Q: The target is an S26 family signal peptidase from Eubacterium, possibly a single domain of it: MEHCSMEDKKIEDIIKEKGFYVATVVGDSMMPMLHNKKDLVKIVPTDSILKENDIPLYKRPTGEYVLHRIIAVKRQYYIICGDNRTHKEKVPFDWIVGVLEEFERNGATYKTDNAEYLNYVDKMRKTFWKRKLKNIVIKIKRKIRGK

The starting design is a minibinder of 81 residues: QSLREFSVRELIDLLLDPFVARMKKEGYSERGYRDFAEQAYGVVKRLHPDVDRKDFYRMAREALRRFKKKYGISDEDEDGQ

The two are predicted to dock like this:
Amino acid sequence: MEHCSMEDKKIEDIIKEKGFYVATVVGDSMMPMLHNKKDLVKIVPTDSILKENDIPLYKRPTGEYVLHRIIAVKRQYYIICGDNRTHKEKVPFDWIVGVLEEFERNGATYKTDNAEYLNYVDKMRKTFWKRKLKNIVIKIKRKIRGK
Amino acid sequence: QSLREFSVRELIDLLLDPFVARMKKEGYSERGYRDFAEQAYGVVKRLHPDVDRKDFYRMAREALRRFKKKYGISDEDEDGQ
Repeated sequence: MEHCSMEDKKIEDIIKEKGFYVATVVGDSMMPMLHNKKDLVKIVPTDSILKENDIPLYKRPTGEYVLHRIIAVKRQYYIICGDNRTHKEKVPFDWIVGVLEEFERNGATYKTDNAEYLNYVDKMRKTFWKRKLKNIVIKIKRKIRGK
Repeated sequence: QSLREFSVRELIDLLLDPFVARMKKEGYSERGYRDFAEQAYGVVKRLHPDVDRKDFYRMAREALRRFKKKYGISDEDEDGQ
């Protein structure tokens, strides 16, 4: 829980009140899809179990909000990972605050059924193991060079 | 409603709401507002290329005043803290 005043609104409260949440992206974990402090996302409520490749906004017990992609749906949780990450996280269903419905970058808007977007998703998923291997090699090189 | 269907004023209001909430928690900062407004201008300009920069900042300031009134923040209270 954040140490905030009684007047602070949490994102889940905004979604409940307005039916959506619009904000710029923070962080580079969804690169190259979403660029830090530049691209705009629209998050909407969800009332059902999400699907593989959906991008939920979820809140960790620490109060941190995260916007990452579902890699797999399990019986009691999602396996979630950022597009620019290799570390997977188990995310309980009740951490979900909402789901990404639309995003904007470079003046163009994309809904999650957009063909160009879906092609990106397919390519990103197929190349995941290559990124994991590359990151391992980079870590080894940094360790050898003295960090 | 698609992101491109929001007006300039609607986008400002949507983007400013979480900023105001954060500033109540961490304290109001003119530098923080400036940084936020510049970032917001970039987003709004991409969706509304015809928006004038001066008009944008005037509208953003108007929206900030509305949010301060809505949440009970006065300039004098903030100036005192």

Where does it sit?

A: It lies across target strands bearing Val22, Thr24, Leu40, Lys42 and Glu102 to Glu104. Nearby target loops contribute Glu7 to Lys9, Phe20 and Lys37 to Asp39. Every structure and outcome discussed here is a computational prediction, not a measurement. Each round edits the reference, meaning the best binder so far, beginning with the starting design.

Q: The first round is p.Arg46Ser, in helix 2. Arg46 forms a salt bridge with target Glu104, hydrogen-bonds to the backbone of target Lys38, and rests against that residue and target Asn106. Is the variant stronger or weaker than the reference?

A: Weaker, by prediction. Ser46 only grazes target Glu104 and Gly107, and binder Gln39 loses its hydrogen bonds too. Serine probably lacks the reach and charge to replace arginine.

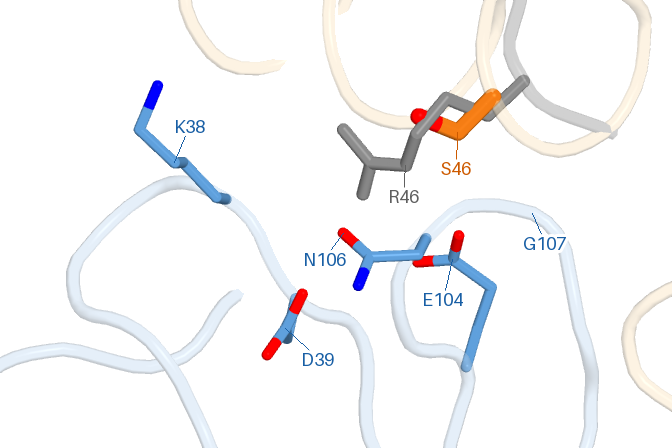
The p.Arg46Ser edit, with the old side chain in gray, the new one in orange, and target residues including Lys38 and Glu104 in blue. Only one of the repeated predictions is pictured each time, with dashes for its possible hydrogen bonds; some don't hold up in repeat predictions, and the text doesn't count them.

Q: Next come p.Lys24Arg, p.Gln39Trp and p.Lys70Tyr, in helices 1, 2 and 3. Lys24 hydrogen-bonds to the backbone of target Glu7, Gln39 to target Thr24 and the Lys37 backbone, and Lys70 sits near the like-charged target Lys9. Does this enhance binding?

A: No, it reduces predicted binding. Arg24 gives up target Glu7 and only brushes Met6. Trp39 keeps the backbone bond but merely leans on target Thr24, while Tyr70 has no steady partner. The lost hydrogen bonds may matter, but no single edit can be blamed.

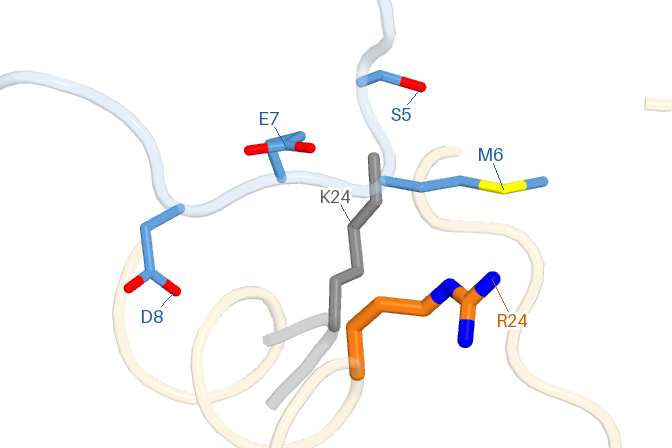
The p.Lys24Arg edit beside target Met6, Glu7 and Asp8.

Q: Binder Leu11, in helix 1, makes only glancing contact with target Leu40. Verdict on p.Leu11Ile?

A: Highly detrimental in the prediction, with no reliable placement of the binder. So faint a contact doesn't explain this. Isoleucine branches next to the backbone, which might disturb the helix or the binder's own packing.

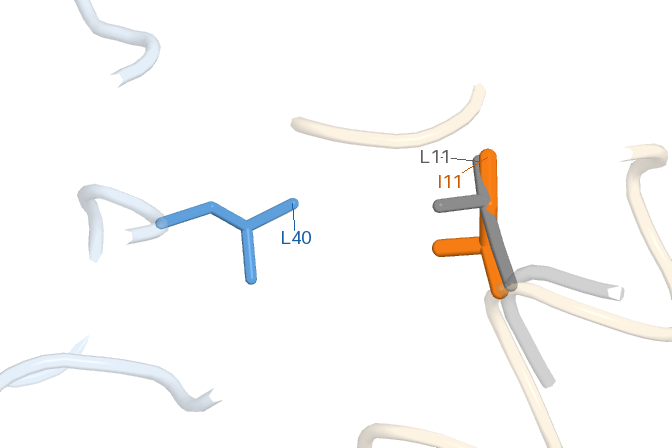
The p.Leu11Ile edit near target Leu40.

Q: Now p.Phe6Arg with p.Leu47Ile. Phe6, in the binder's opening loop, lies against target Phe20, and Leu47, in helix 2, against target Glu104. Which describes the variant better, stronger than the reference or weaker?

A: Much weaker, as computed, and its bound position is uncertain. Trading an aromatic contact for a charge is a plausible cause, though the altered branching at position 47 could contribute.

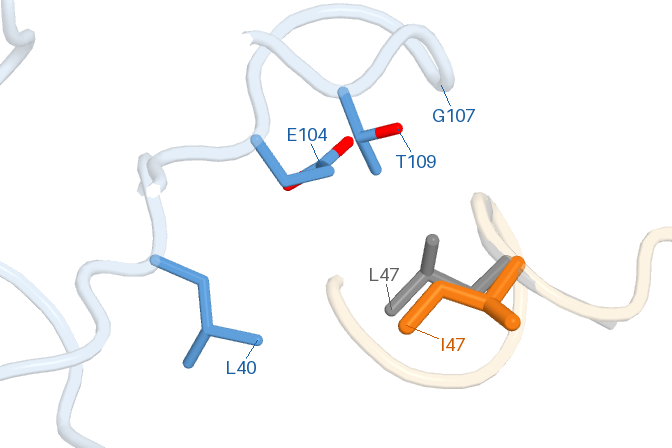
The p.Leu47Ile edit laid onto the reference pose, with target Leu40, Glu104 and Thr109.

Q: Take p.Gln1Asp, p.Lys25His and p.Arg46Glu. The backbone of Gln1 hydrogen-bonds to target Lys42, Lys25 in helix 1 skims target Asp8, and Arg46 pairs with target Glu104. Is this a better binder than the reference?

A: No, it is predicted to be far poorer, and no trustworthy complex emerges. Glu46 would face target Glu104 with a like charge. Repulsion there would fit the serine result, but the other edits may share the blame.

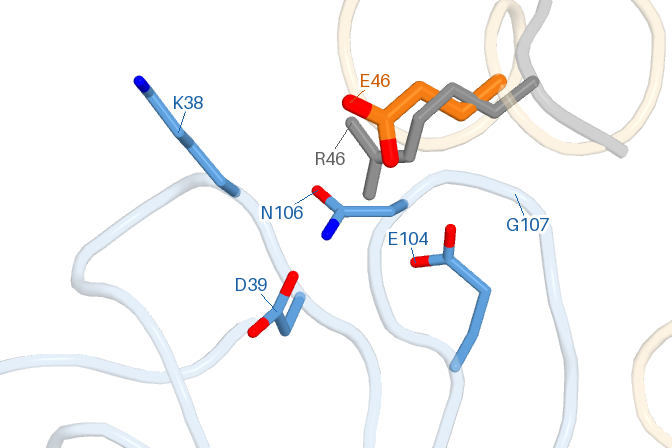
The p.Arg46Glu edit with target Lys38, Asp39 and Glu104.

Q: Leu3, in the binder's opening loop, nestles among target Val22, Leu40, Lys42, Glu102 and Phe103, and its backbone bonds to that glutamate. Could p.Leu3Gln cost the binder some grip?

A: Yes, the modelled grip loosens sharply, leaving no dependable pose. This largely nonpolar patch probably cannot repay the cost of taking a polar amide out of water.

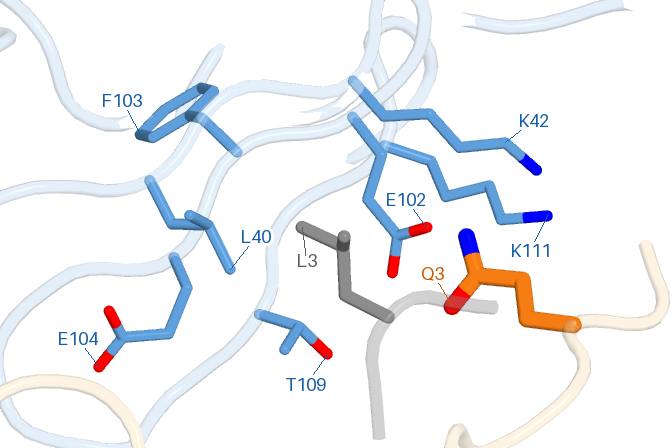
The p.Leu3Gln edit laid onto the reference pose, with target Leu40, Lys42, Glu102 and Phe103.

Q: Its neighbour Arg4 touches and hydrogen-bonds to target Thr109. Is p.Arg4Ala stronger or weaker than the reference?

A: Neither, it is predicted to be about on par, and the edit is not kept. Ala4 scarcely reaches target Glu102 and Thr109, which suggests the arginine's hydrogen bond adds little.

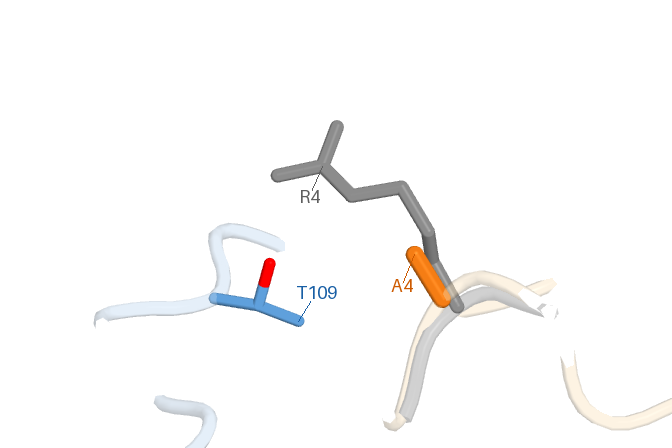
The p.Arg4Ala edit beside target Thr109.

Q: Next are p.Gln1Met and p.Leu47Val. Gln1 has its backbone bond to target Lys42, and Leu47 rests on target Glu104. Does the pair enhance binding?

A: No, it reduces computed binding. Both contacts survive, while binder Gln39 loses its bond to the target Lys37 backbone and some packing shifts. The cause is unclear, though valine's shorter reach and lower helix preference could play a part.

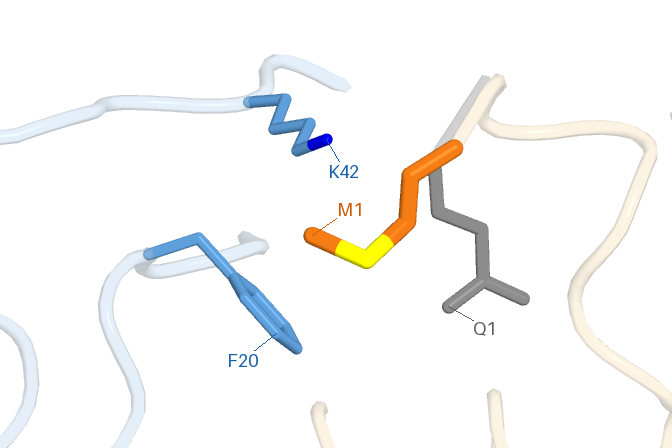
The p.Gln1Met edit with target Phe20 and Lys42.

Q: Back to binder Leu3, in its patch around target Val22, Leu40 and Phe103. Verdict on p.Leu3Thr?

A: Strongly detrimental, the prediction says, with no convincing bound arrangement. Short threonine and longer glutamine both do badly, so the patch appears to need a sizeable hydrophobic side chain.

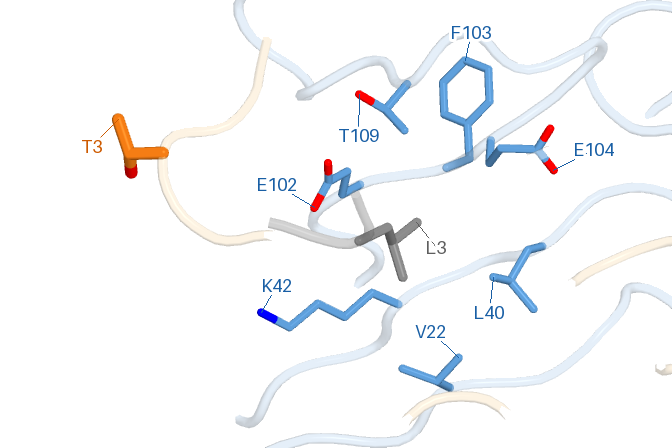
The p.Leu3Thr edit laid onto the reference pose, with target Val22, Leu40 and Phe103.

Q: Binder Tyr71, in helix 3, lightly brushes target Glu7 and Lys9. Is p.Tyr71Lys better described as a stronger binder or a weaker one?

A: Neither; it is expected to bind equivalently, so tyrosine stays. Lys71 settles against target Met6, apparently for no net gain.

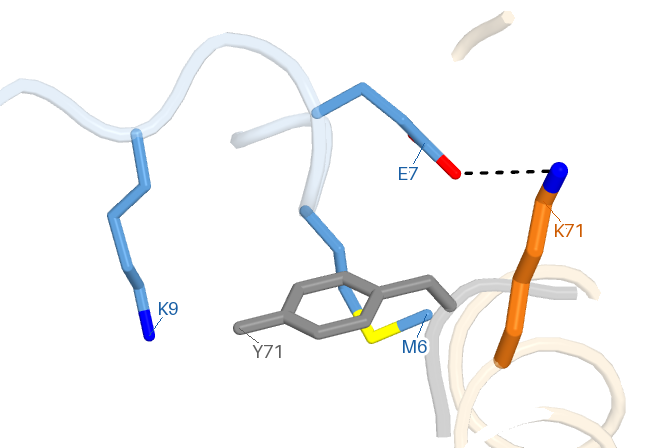
The p.Tyr71Lys edit with target Met6, Glu7 and Lys9.

Q: Binder Asp17, in helix 1, just reaches target Lys18. Is the p.Asp17Asn version a better binder?

A: No, the predictions put them on par, and the reference stands. Asn17 keeps the same marginal contact, so the negative charge seems dispensable here.

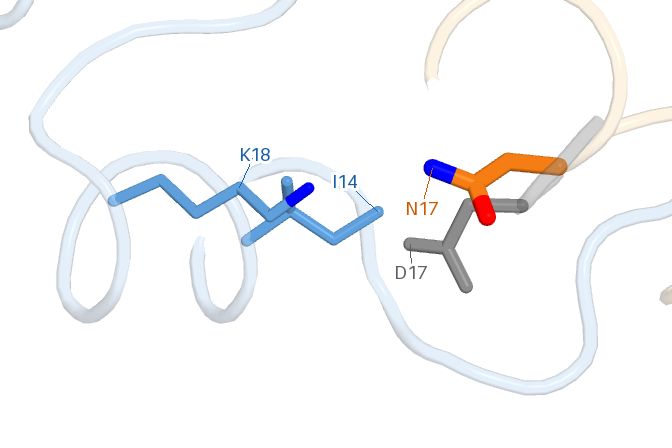
The p.Asp17Asn edit near target Ile14 and Lys18.

Q: Now p.Leu15His, p.Asp17Ala and p.Leu47Pro. Leu15, in helix 1, grazes target Ala23, Thr24 and Leu40, Asp17 skims target Lys18, and Leu47 lies on target Glu104. Could these cost some grip?

A: Yes, the predicted grip loosens greatly, and the binder cannot be placed with confidence. Proline may break helix 2, and histidine may suit its surroundings poorly, but the effects cannot be separated.

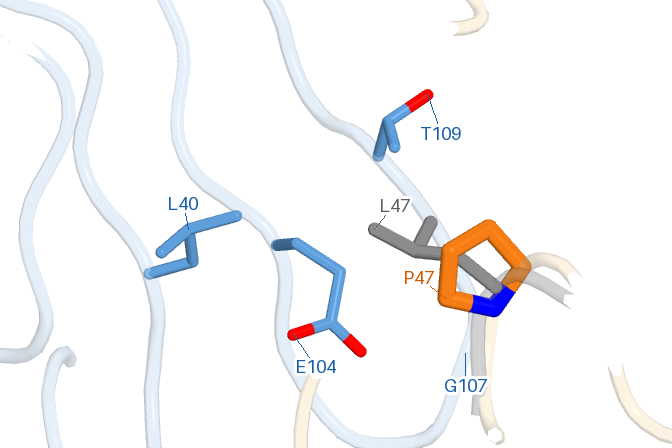
The p.Leu47Pro edit laid onto the reference pose, with target Leu40, Glu104 and Gly107.

Q: Then p.Lys25Arg with p.Arg46Lys. Lys25 hardly meets target Asp8, while Arg46 engages target Lys38, Glu104 and Asn106. Stronger or weaker than the reference?

A: Stronger, by prediction, so both edits enter the reference. Arg25 forms a salt bridge with target Asp8. Lys46 keeps the bond to the target Lys38 backbone and pairs with target Asp39 as well as Glu104. Binder Leu15 and Val43 gain packing, though binder Gln39 loses its bond to the target backbone. Better charge pairing is the likely reason, through either edit or both.

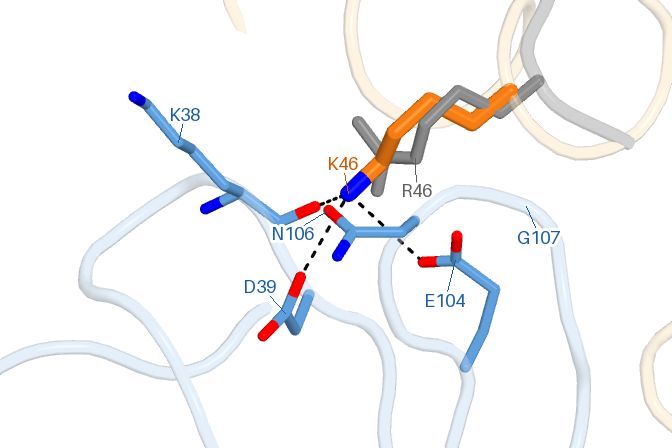
The p.Arg46Lys edit with target Lys38, Asp39 and Glu104.

Q: In this reference, binder Gln39 hydrogen-bonds to target Thr24 and leans on target Lys37. Does p.Gln39Ile enhance binding?

A: Yes, it enhances modelled binding and is carried forward. Ile39 fits against both residues, while binder Leu15 gains contact with target Val22, and binder Pro18 with target Tyr21. Compact nonpolar packing on the threonine's methyl and the lysine's carbon chain seems worth more than the hydrogen bond. The earlier tryptophan variant may therefore suffer from bulk or from its companion edits.

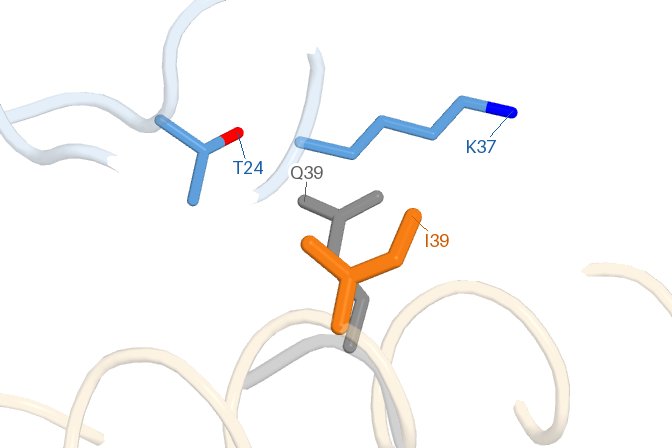
The p.Gln39Ile edit with target Thr24 and Lys37.

Q: Binder Ser2, in the opening loop, hydrogen-bonds to target Glu102, and binder Val43, in helix 2, sits against target Lys38 and Leu40. Verdict on p.Ser2Lys with p.Val43Gln?

A: Very detrimental, as predicted. Lys2 loses the hydrogen bond. Gln43 gains bonds to target Thr24 and the Asp39 backbone, but binder Ile39 comes off target Thr24, and binder Leu3 off target Leu40. Glutamine may crowd the interface, or the serine's bond may be important. Either way, new hydrogen bonds do not guarantee improvement.

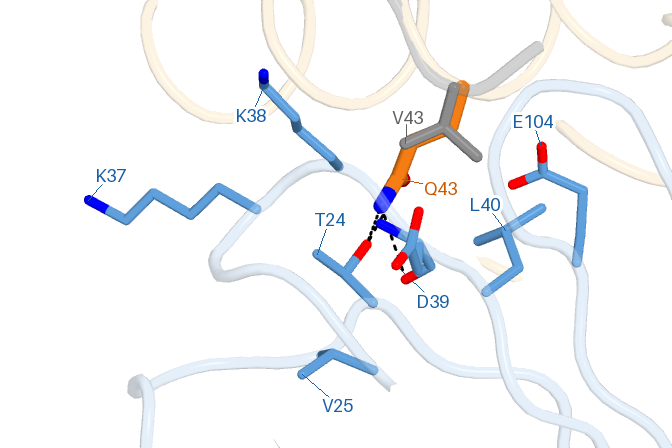
The p.Val43Gln edit among target Thr24, Lys38, Asp39 and Leu40.

Q: Next, p.Leu14Val with p.Lys70Gln. Leu14, in helix 1, covers target Phe20 and Val22, and Lys70 is still near target Lys9. Which fits, a stronger binder or a weaker one?

A: A much weaker one, in the prediction. Val14 touches the same residues and Gln70 only brushes target Lys9, so the contacts leave the drop unexplained. Valine may fill the hydrophobic patch less well or weaken the helix.

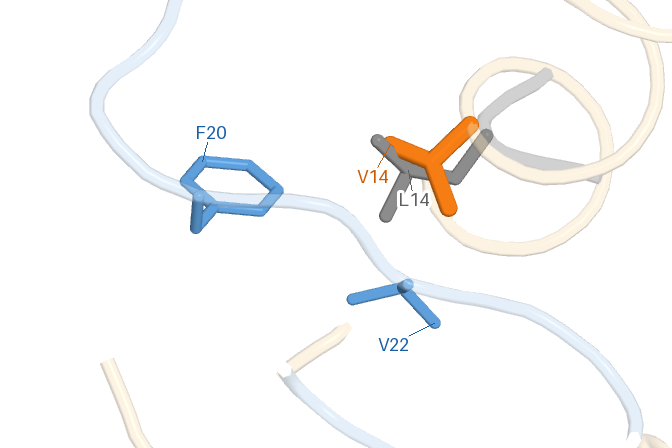
The p.Leu14Val edit with target Phe20 and Val22.

Q: Now p.Val43Ala, p.Lys70Gln and p.Glu76Asp. Val43 touches target Lys38 and Leu40, Lys70 faces target Lys9, and Glu76, in a binder loop, has no lasting target contact. Is this version better than the reference?

A: Yes, it is predicted to be the better binder, and all three edits are kept. Ala43 still meets target Leu40, though binder Leu3 no longer does. Gln70 skims target Ser5 and Lys9, and Asp76 remains unengaged. A smaller residue at 43 may ease the fit and a neutral one at 70 may relieve repulsion, but neither is isolated. Since p.Lys70Gln is tolerated here, p.Leu14Val is the likelier cause of the previous round's drop.

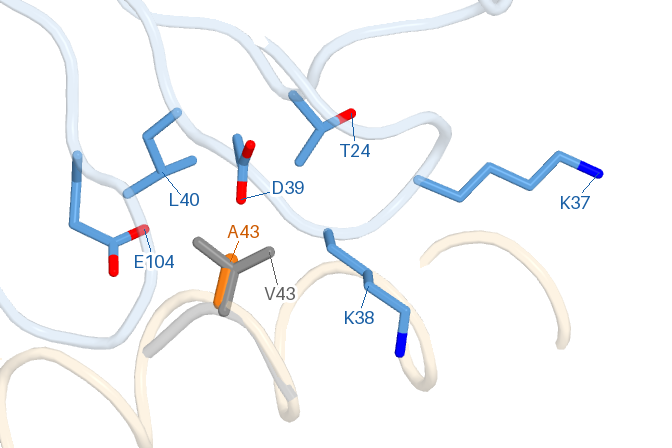
The p.Val43Ala edit with target Thr24, Lys38 and Leu40.

Q: Which design is best overall?

A: This latest reference, which has a confidently modelled interface and is predicted to bind far better than the start. It carries p.Lys25Arg, p.Gln39Ile, p.Val43Ala, p.Arg46Lys, p.Lys70Gln and p.Glu76Asp.

Its sequence is: QSLREFSVRELIDLLLDPFVARMKREGYSERGYRDFAEIAYGAVKKLHPDVDRKDFYRMAREALRRFKKQYGISDDDEDGQ

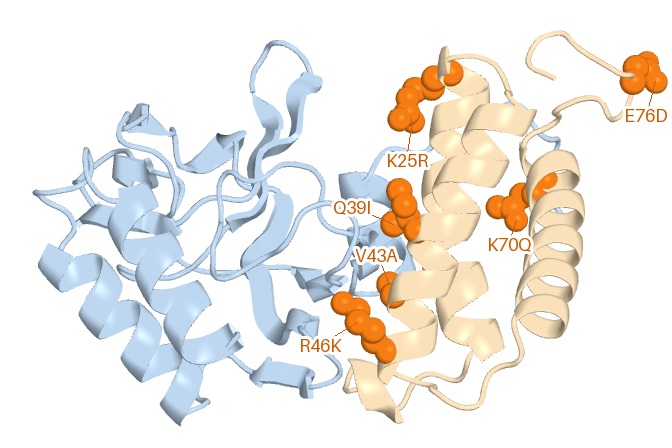
The whole final complex, with the target in pale blue, the binder in pale orange, and side chains that differ from the start as orange spheres.

Q: What does this target want from a binder?

A: The predictions favor a hydrophobic centre, with binder Leu3, Phe6, Leu14 and Leu15 covering target Phe20, Val22, Leu40 and Phe103, and a compact nonpolar Ile39 against target Thr24 and Lys37. Single edits give the clearest support for Leu3 and Ile39, and for keeping Leu11 despite its faint contact.

Around that centre they favor positive side chains facing acidic ones: binder Lys46 at target Asp39 and Glu104, and binder Arg25 at target Asp8. Small Ala43 and neutral Gln70 also suit the binder, though all these choices come from combined edits.

They disfavor polar residues at binder position 3 and losing the positive charge at 46. Less certainly, they warn against replacing Ser2 or Phe6, putting glutamine at 43, or exchanging the helical leucines for proline or side chains that branch next to the backbone.